# Mutating a helical minibinder against a macro domain protein

The target was a macro domain-containing protein from Bacteroidota: MIQSESNSINRPIYTPEHIDSLQPNEVFVFGSNLEGHHGGGAARTALKLFGAIYGQGVGLQGQSYAIPTMQGGIETIQPYVEDFVQFAKKNQHLFFYVTRIGCGIAGFRDEEIAPLFANALSLNNVCLPKSFVDYLDRLNIHLKQ

The starting design was a 64-residue minibinder: QSRRRRRLRDRLQRIYLEISEFLRRRFAGLDEDEFDRLEFRFTRAFDEVQNALLAEVEEEDAAQ

Modelled complex:
């Protein structure tokens, strides 16, 4: 009889478009405003289901992780994504589902956000949206030849 | 050119946050479920308008 690591074996390749439950060590990564209003989209899901804290716009909260996306352009988001990547590296016991942060009410295109997550591709405990991975793969294929 | 799109997006983000804050103050007396439905409807409606406006700017920029 094997005590399996079922959390790592049964996980999807890409962040599912709809997440309504999490295993205990899984974390829902969502785009926020810095004020932590959590009024719609993934932020509302995080608030209602995964322990996000009203008024907290950054970082781990319950089984969710907030990345602010509504303070300006991509350059304002990049340091928060870098902080997330470092957090994920330091917390290998947690598994992160990254949603399409910034691509809802914040109004960014997938192609603008996906490059911020290039350094997450090498992490075993981070799952990315299909659209982000597809874009990053196209960049690598184009650059190789 | 994406500069016009970025400016519009930034302005729409600020407007969304201002209206969202106003709704929270004005309707603080609603029960949790009633306010949740109000905020959700507002957010969806704003997102639809925002997507249309950003798409229009993209079309105009591509025609330049």
């Amino acid at each position: 009889m094997i005590q399996s690591e079922s959390n790592s074996i049964n996980r999807p390749i890409y962040t599912p478009e709809h997440i309504d439950s999490l295993q205990p060590n899984e974390v829902f990564v969502f785009g926020s405003n810095l004020e932590g209003h959590h009024g719609g989209g993934a932020a509302r899901t995080a608030l209602k289901l995964f322990g996000a804290i009203y008024g907290q716009g950054v970082g781990l909260q319950g089984q969710s992780y907030a990345i602010p996306t509504m303070q300006g352009g991509i350059e304002t988001i990049q340091p928060y994504v870098e902080d997330f990547v470092q957090f994920a590296k330091k917390n290998q016991h947690l598994f992160f589902y990254v949603t399409r942060i910034g691509c809802g009410i914040a109004g960014f295109r997938d192609e603008e956000i996906a490059p911020l997550f290039a350094n997450a591709l090498s992490l075993n405990n981070v799952c990315l949206p299909k659209s982000f991975v597809d874009y990053l793969d196209r960049l690598n294929i184009h650059l190789k030849q | 050119q994406s500069r016009r799109r970025r400016r519009l997006r930034d302005r729409l983000q600020r407007i969304y946050l201002e209206i969202s804050e106003f709704l929270r103050r004005r309707f603080a007396g609603l029960d949790e479920d009633e306010f949740d439905r109000l905020e959700f409807r507002f957010t969806r409606a704003f997102d639809e308008v925002q997507n249309a406006l950003l798409a229009e700017v993209e079309e105009e920029d591509a025609a330049q």

The site consisted mostly of target loops, including those carrying His37 to Gly40, Tyr54, Met70 and Gly104 to Arg109, with charged Arg44, Lys48 and Glu112 on helices. The binder met it with two helices. All structures and binding outcomes here were computed predictions, not measurements. Each candidate was made from the running best, initially the starting design, and compared with it.

## Candidate 1

With glutamine in place of binder Tyr16, the predicted interaction lost much of its strength. The tyrosine, on the first helix, had rested against target Met70 and Ile105. The variant could not be placed confidently, but glutamine is probably a poor partner for these greasy side chains.

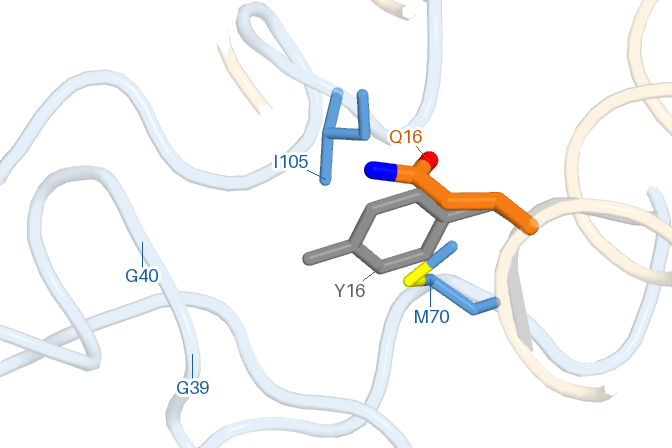
Glutamine (orange) in place of Tyr16 (gray), overlaid on the earlier pose, with target Met70 and Ile105 in blue. Here and below, any dashes link polar atoms that lie close in one sampled model; the description keeps to bonds found in a majority of the models.

## Candidate 2

Glutamate in place of binder Tyr16 likely disfavored complex formation to a large degree. Again no reliable pose emerged. Both replacements were smaller and more polar than tyrosine, suggesting that target Met70 and Ile105 needed a broad nonpolar surface.

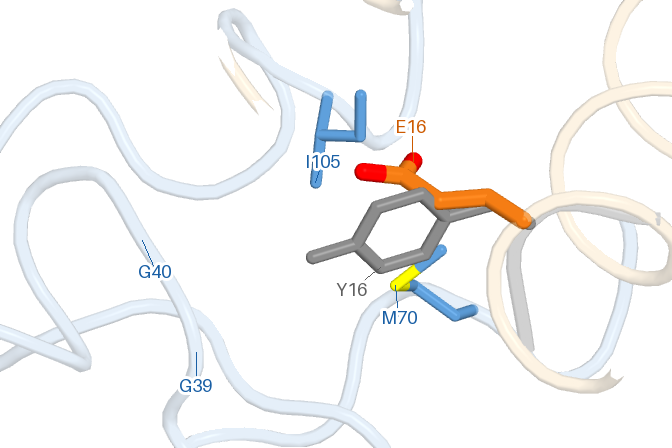
Glutamate in place of Tyr16, overlaid on the earlier pose near target Met70 and Ile105.

## Candidate 3

Predicted affinity with phenylalanine in place of binder Arg24 turned out far higher. The arginine, further along the first helix, had lain against target Tyr54 and hydrogen-bonded to it. Phenylalanine gave up that bond but touched both Tyr54 and target His37, plausibly because a flat ring suits aromatic neighbors. Binder Ser20 also reached His37, while binder Phe35 and Glu39 settled against Tyr54. This became the running best.

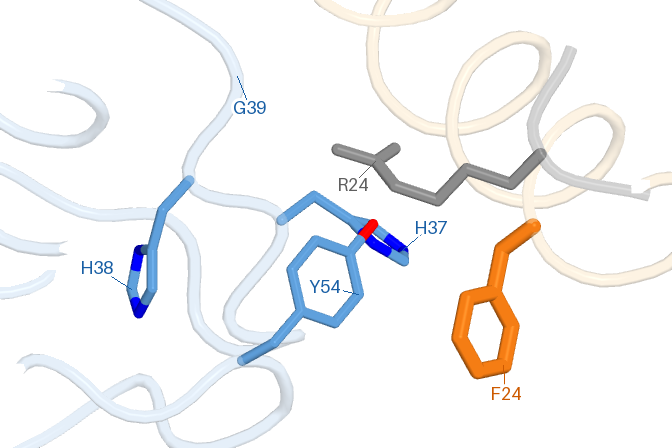
Phenylalanine in place of Arg24, beside target His37 and Tyr54.

## Candidate 4

Computationally, the binder carrying leucine in place of Glu39 bound far less favorably than the running best. On the second helix, the glutamate had touched target Gly39 and hydrogen-bonded to target Tyr54. Leucine kept Gly39 but exchanged Tyr54 for target His37. Binder Gln13 also left target Met70, and binder Tyr16 left target Ile105, so the cost may have come from a wider shift of the interface.

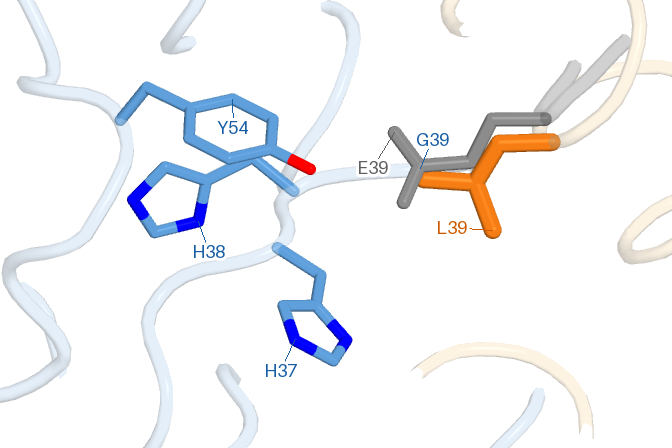
Leucine in place of Glu39, near target His37, Gly39 and Tyr54.

## Candidate 5

With tryptophans in place of binder Arg9 and Phe35, the modelled interaction weakened sharply. Arg9, on the first helix, had run along target Ala106, Gly107 and Phe108 and formed a salt bridge with target Glu112. Phe35, on the second, had touched target Tyr54. The pose was uncertain, and although lost charge or added bulk could have been responsible, neither mutation could be singled out.

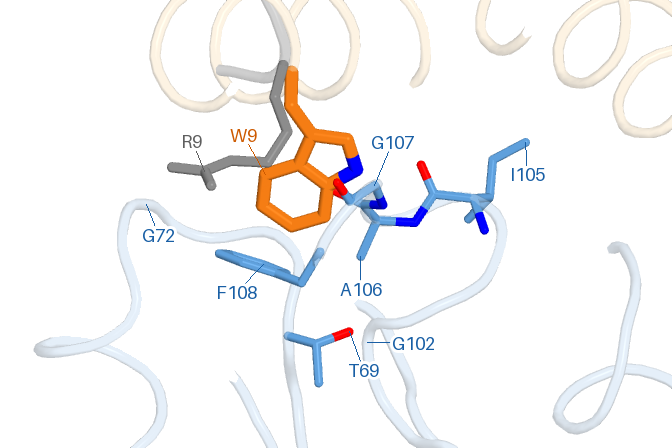
Tryptophan in place of Arg9, overlaid on the earlier pose near target Ala106, Gly107 and Phe108.

## Candidate 6

Asparagine in place of binder Asp47, together with glutamine in place of Glu58, was predicted to strongly disfavor complex formation. Both sat on the second helix. Asparagine kept the contact with target Ile105, but neutral glutamine lost the salt bridge to target Arg109 and only grazed it. Contacts with target His37 also disappeared. The lost charge pair was a plausible cause, though it was not tested alone.

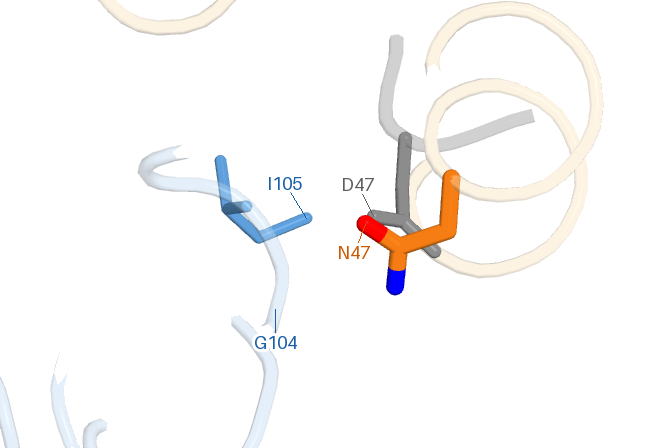
Asparagine in place of Asp47, beside target Gly104 and Ile105.

## Candidate 7

Computed affinity with tyrosine in place of binder Ser20 came out far lower. The small serine, on the first helix, had sat against target His37. The variant had no dependable pose, so crowding by the large ring remained only a possible explanation.

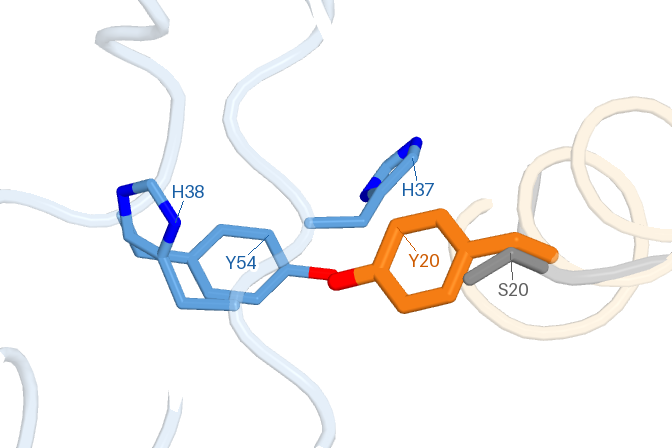
Tyrosine in place of Ser20, overlaid on the earlier pose near target His37, His38 and Tyr54.

## Candidate 8

In the model, the binder carrying valine in place of Arg9 bound much less favorably than the running best. Short, uncharged valine kept only target Gly107, losing Ala106, Phe108 and the salt bridge to Glu112. Binder Arg6 picked up Phe108, evidently without compensating. Together with the tryptophan variant, this suggested a need for arginine's reach and charge.

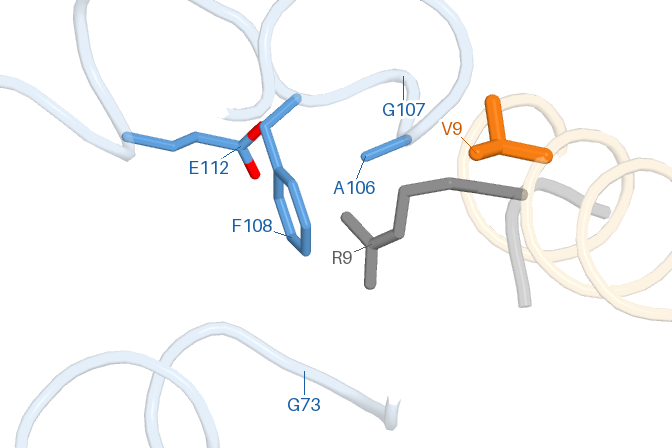
Valine in place of Arg9, near target Gly107, Phe108 and Glu112.

## Candidate 9

With tyrosine in place of binder Phe40, the predicted interaction lost strength. Either ring lay against target Arg44 from the second helix, so the local contact did not explain the result. Elsewhere, binder Phe24 lost target His37, binder Phe35 lost target Tyr54, and binder Glu39 lost its hydrogen bond to that tyrosine.

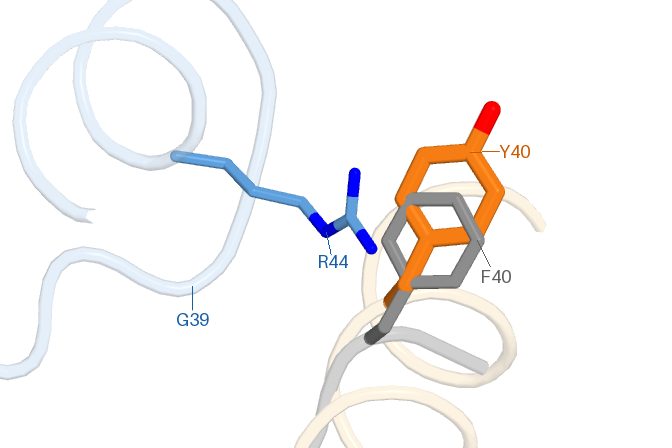
Tyrosine in place of Phe40, near target Gly39 and Arg44.

## Candidate 10

Alanine in place of binder Glu39, combined with tyrosine in place of Phe40, likely disfavored complex formation. The new tyrosine still met target Arg44, while alanine lost target Tyr54 and scarcely reached target Gly39. Since Tyr40 alone had also fared worse, alanine's share was unclear.

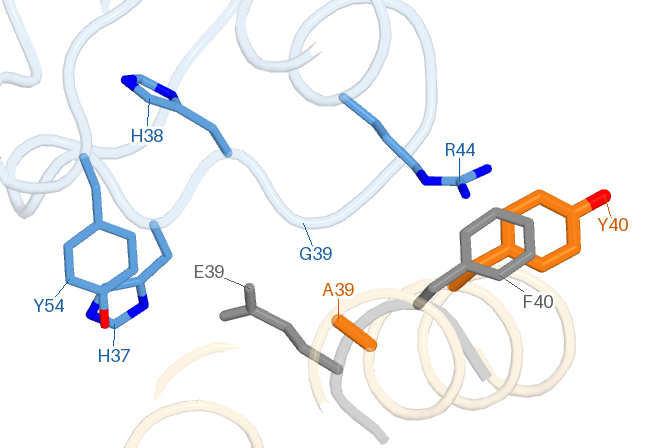
Alanine in place of Glu39 and tyrosine in place of Phe40, near target Gly39, Arg44 and Tyr54.

## Candidate 11

Predicted affinity with lysine in place of binder Gln50 turned out higher. On the second helix, glutamine had touched target Ile105 and hydrogen-bonded to its backbone. Lysine preserved the packing but bonded to the backbone of target Gly104, perhaps because its longer side chain brought a charged donor to that carbonyl. Binder Gln13 also gained a hydrogen bond to the backbone of target Gly72. Lys50 joined Phe24 in the running best.

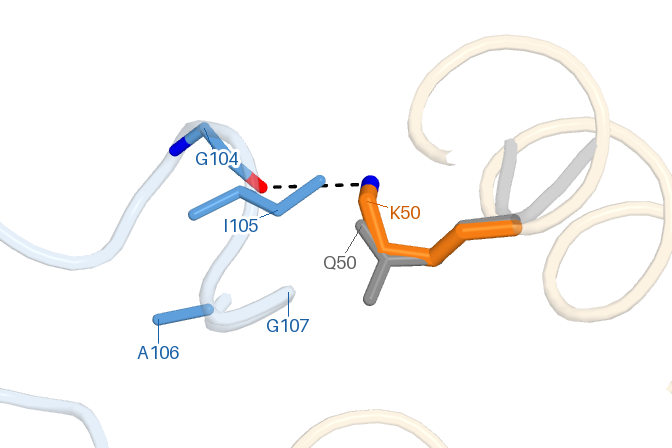
Lysine in place of Gln50, beside target Gly104 and Ile105.

## Candidate 12

Computationally, the binder carrying arginine in place of Glu21 and leucine in place of Glu39 bound more favorably than the running best. Position 21, on the first helix, traded a hydrogen bond to target His37 for a salt bridge with target Glu35. Leucine could not hydrogen-bond to target Tyr54, but this time stayed against both it and target Gly39.

Leu39 had fared poorly in candidate 4, so its effect may have depended on Arg21, Lys50 or both. The gain belonged to the pair of mutations, and both were carried forward.

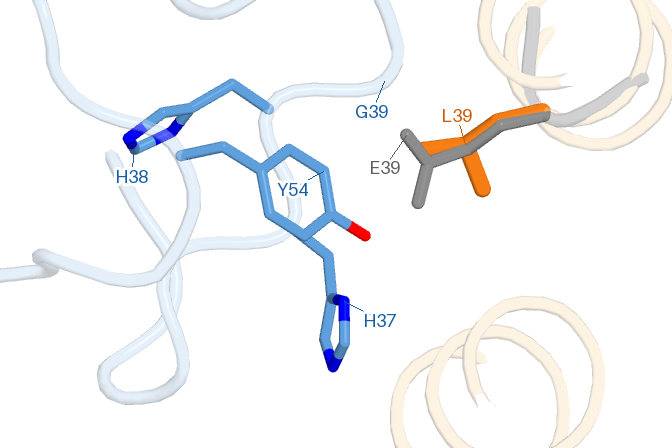
Leucine in place of Glu39, beside target Gly39 and Tyr54.

## Candidate 13

With tyrosine in place of binder Phe40 and aspartate in place of Glu58, the predicted interaction kept about the strength of the running best. The ring still rested on target Arg44, and the shorter acid still paired with target Arg109, consistent with charge mattering more than length there. Neither mutation was kept.

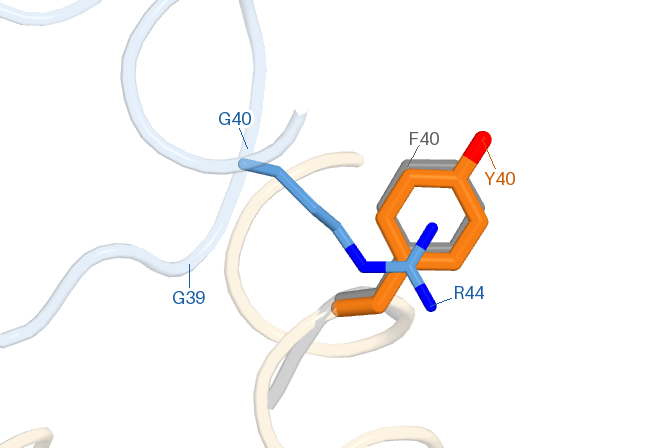
Tyrosine in place of Phe40, near target Gly39, Gly40 and Arg44.

## Candidate 14

Tyrosine in place of binder Phe40, on its own, likely left complex formation about unchanged. Contact with target Arg44 persisted, and the losses seen in candidate 9 did not recur. The hydroxyl's cost therefore seemed to depend on the surrounding design. Phe40 stayed.

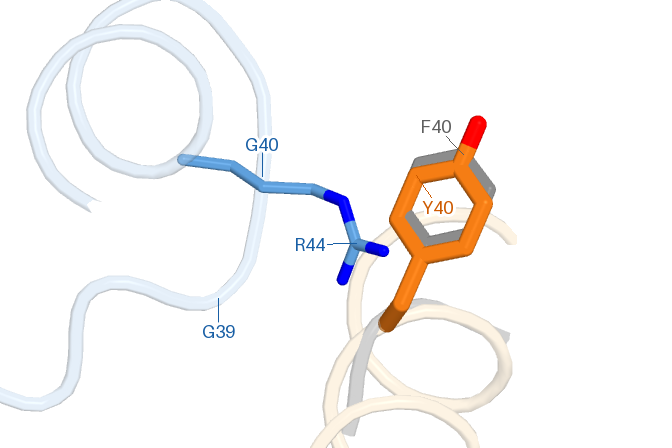
Tyrosine in place of Phe40, with target Arg44 and the nearby Gly39 and Gly40.

## Candidate 15

Modelled affinity with alanine in place of binder Ser20 and tyrosine in place of Phe40 turned out far lower. These residues still touched target His37 and Arg44, respectively, although binder Leu39 lost target Tyr54. Because Tyr40 alone had been neutral in this design, the result pointed to Ala20, by itself or in combination. The contacts did not show why serine's hydroxyl should matter so much.

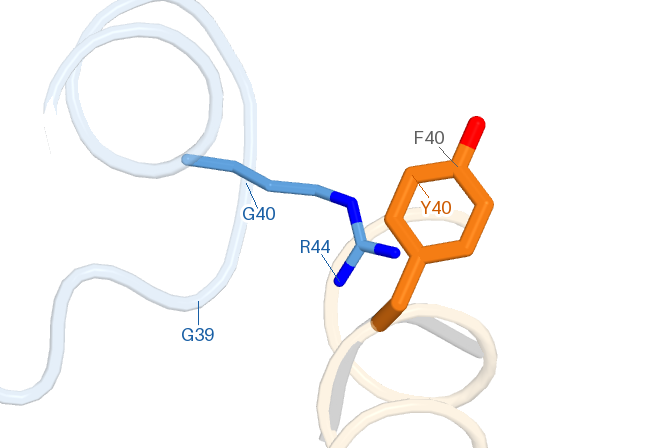
Tyrosine in place of Phe40, shown with target Gly39, Gly40 and Arg44.

## Candidate 16

The binder carrying valine in place of Phe24 and serine in place of Asp36 was computed to bind less favorably than the running best. Valine only brushed target His37 and Tyr54. On the second helix, serine hydrogen-bonded to target Arg44 but gave up aspartate's salt bridges to Arg44 and Lys48. Either loss could have contributed.

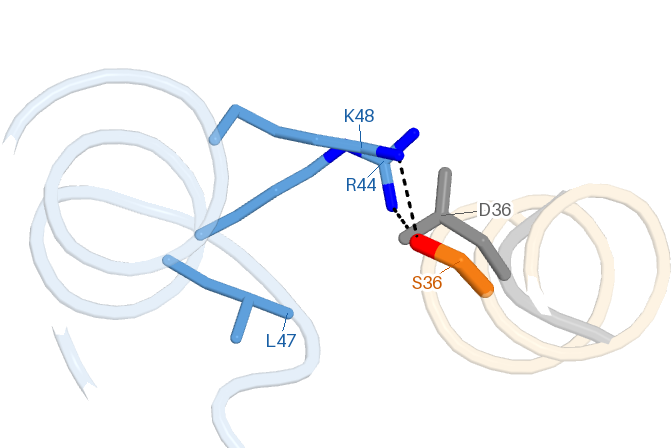
Serine in place of Asp36, near target Arg44, Leu47 and Lys48.

## The final design

Candidate 12 was the best overall, carrying Arg21, Phe24, Leu39 and Lys50. Its modelled interface was confident, and its predicted binding was far better than that of the starting design.

Its sequence was: QSRRRRRLRDRLQRIYLEISRFLFRRFAGLDEDEFDRLLFRFTRAFDEVKNALLAEVEEEDAAQ

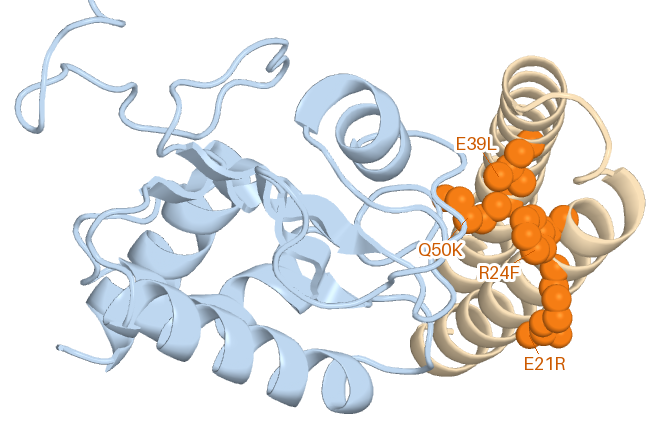
The final complex, with the target pale blue, the binder pale orange and the side chains changed from the start as orange spheres.

## What this target wants from a binder

The predictions favored aromatic side chains at binder position 16, against target Met70 and Ile105, and at position 24, against target His37 and Tyr54. They favored serine at binder position 20 and lysine at 50, the latter reaching the backbone of target Gly104. Binder position 40 accepted phenylalanine against target Arg44, and tyrosine only in some designs.

Complementary charges also appeared favorable: binder Arg9 with target Glu112, Arg21 with target Glu35, Asp36 with target Arg44 and Lys48, and an acid at 58 with target Arg109. Only position 9 among these was mutated alone.

The predictions argued against glutamine or glutamate at binder position 16, shortening Arg9, replacing Ser20, and introducing Leu39 without the other mutations that accompanied it in the final design.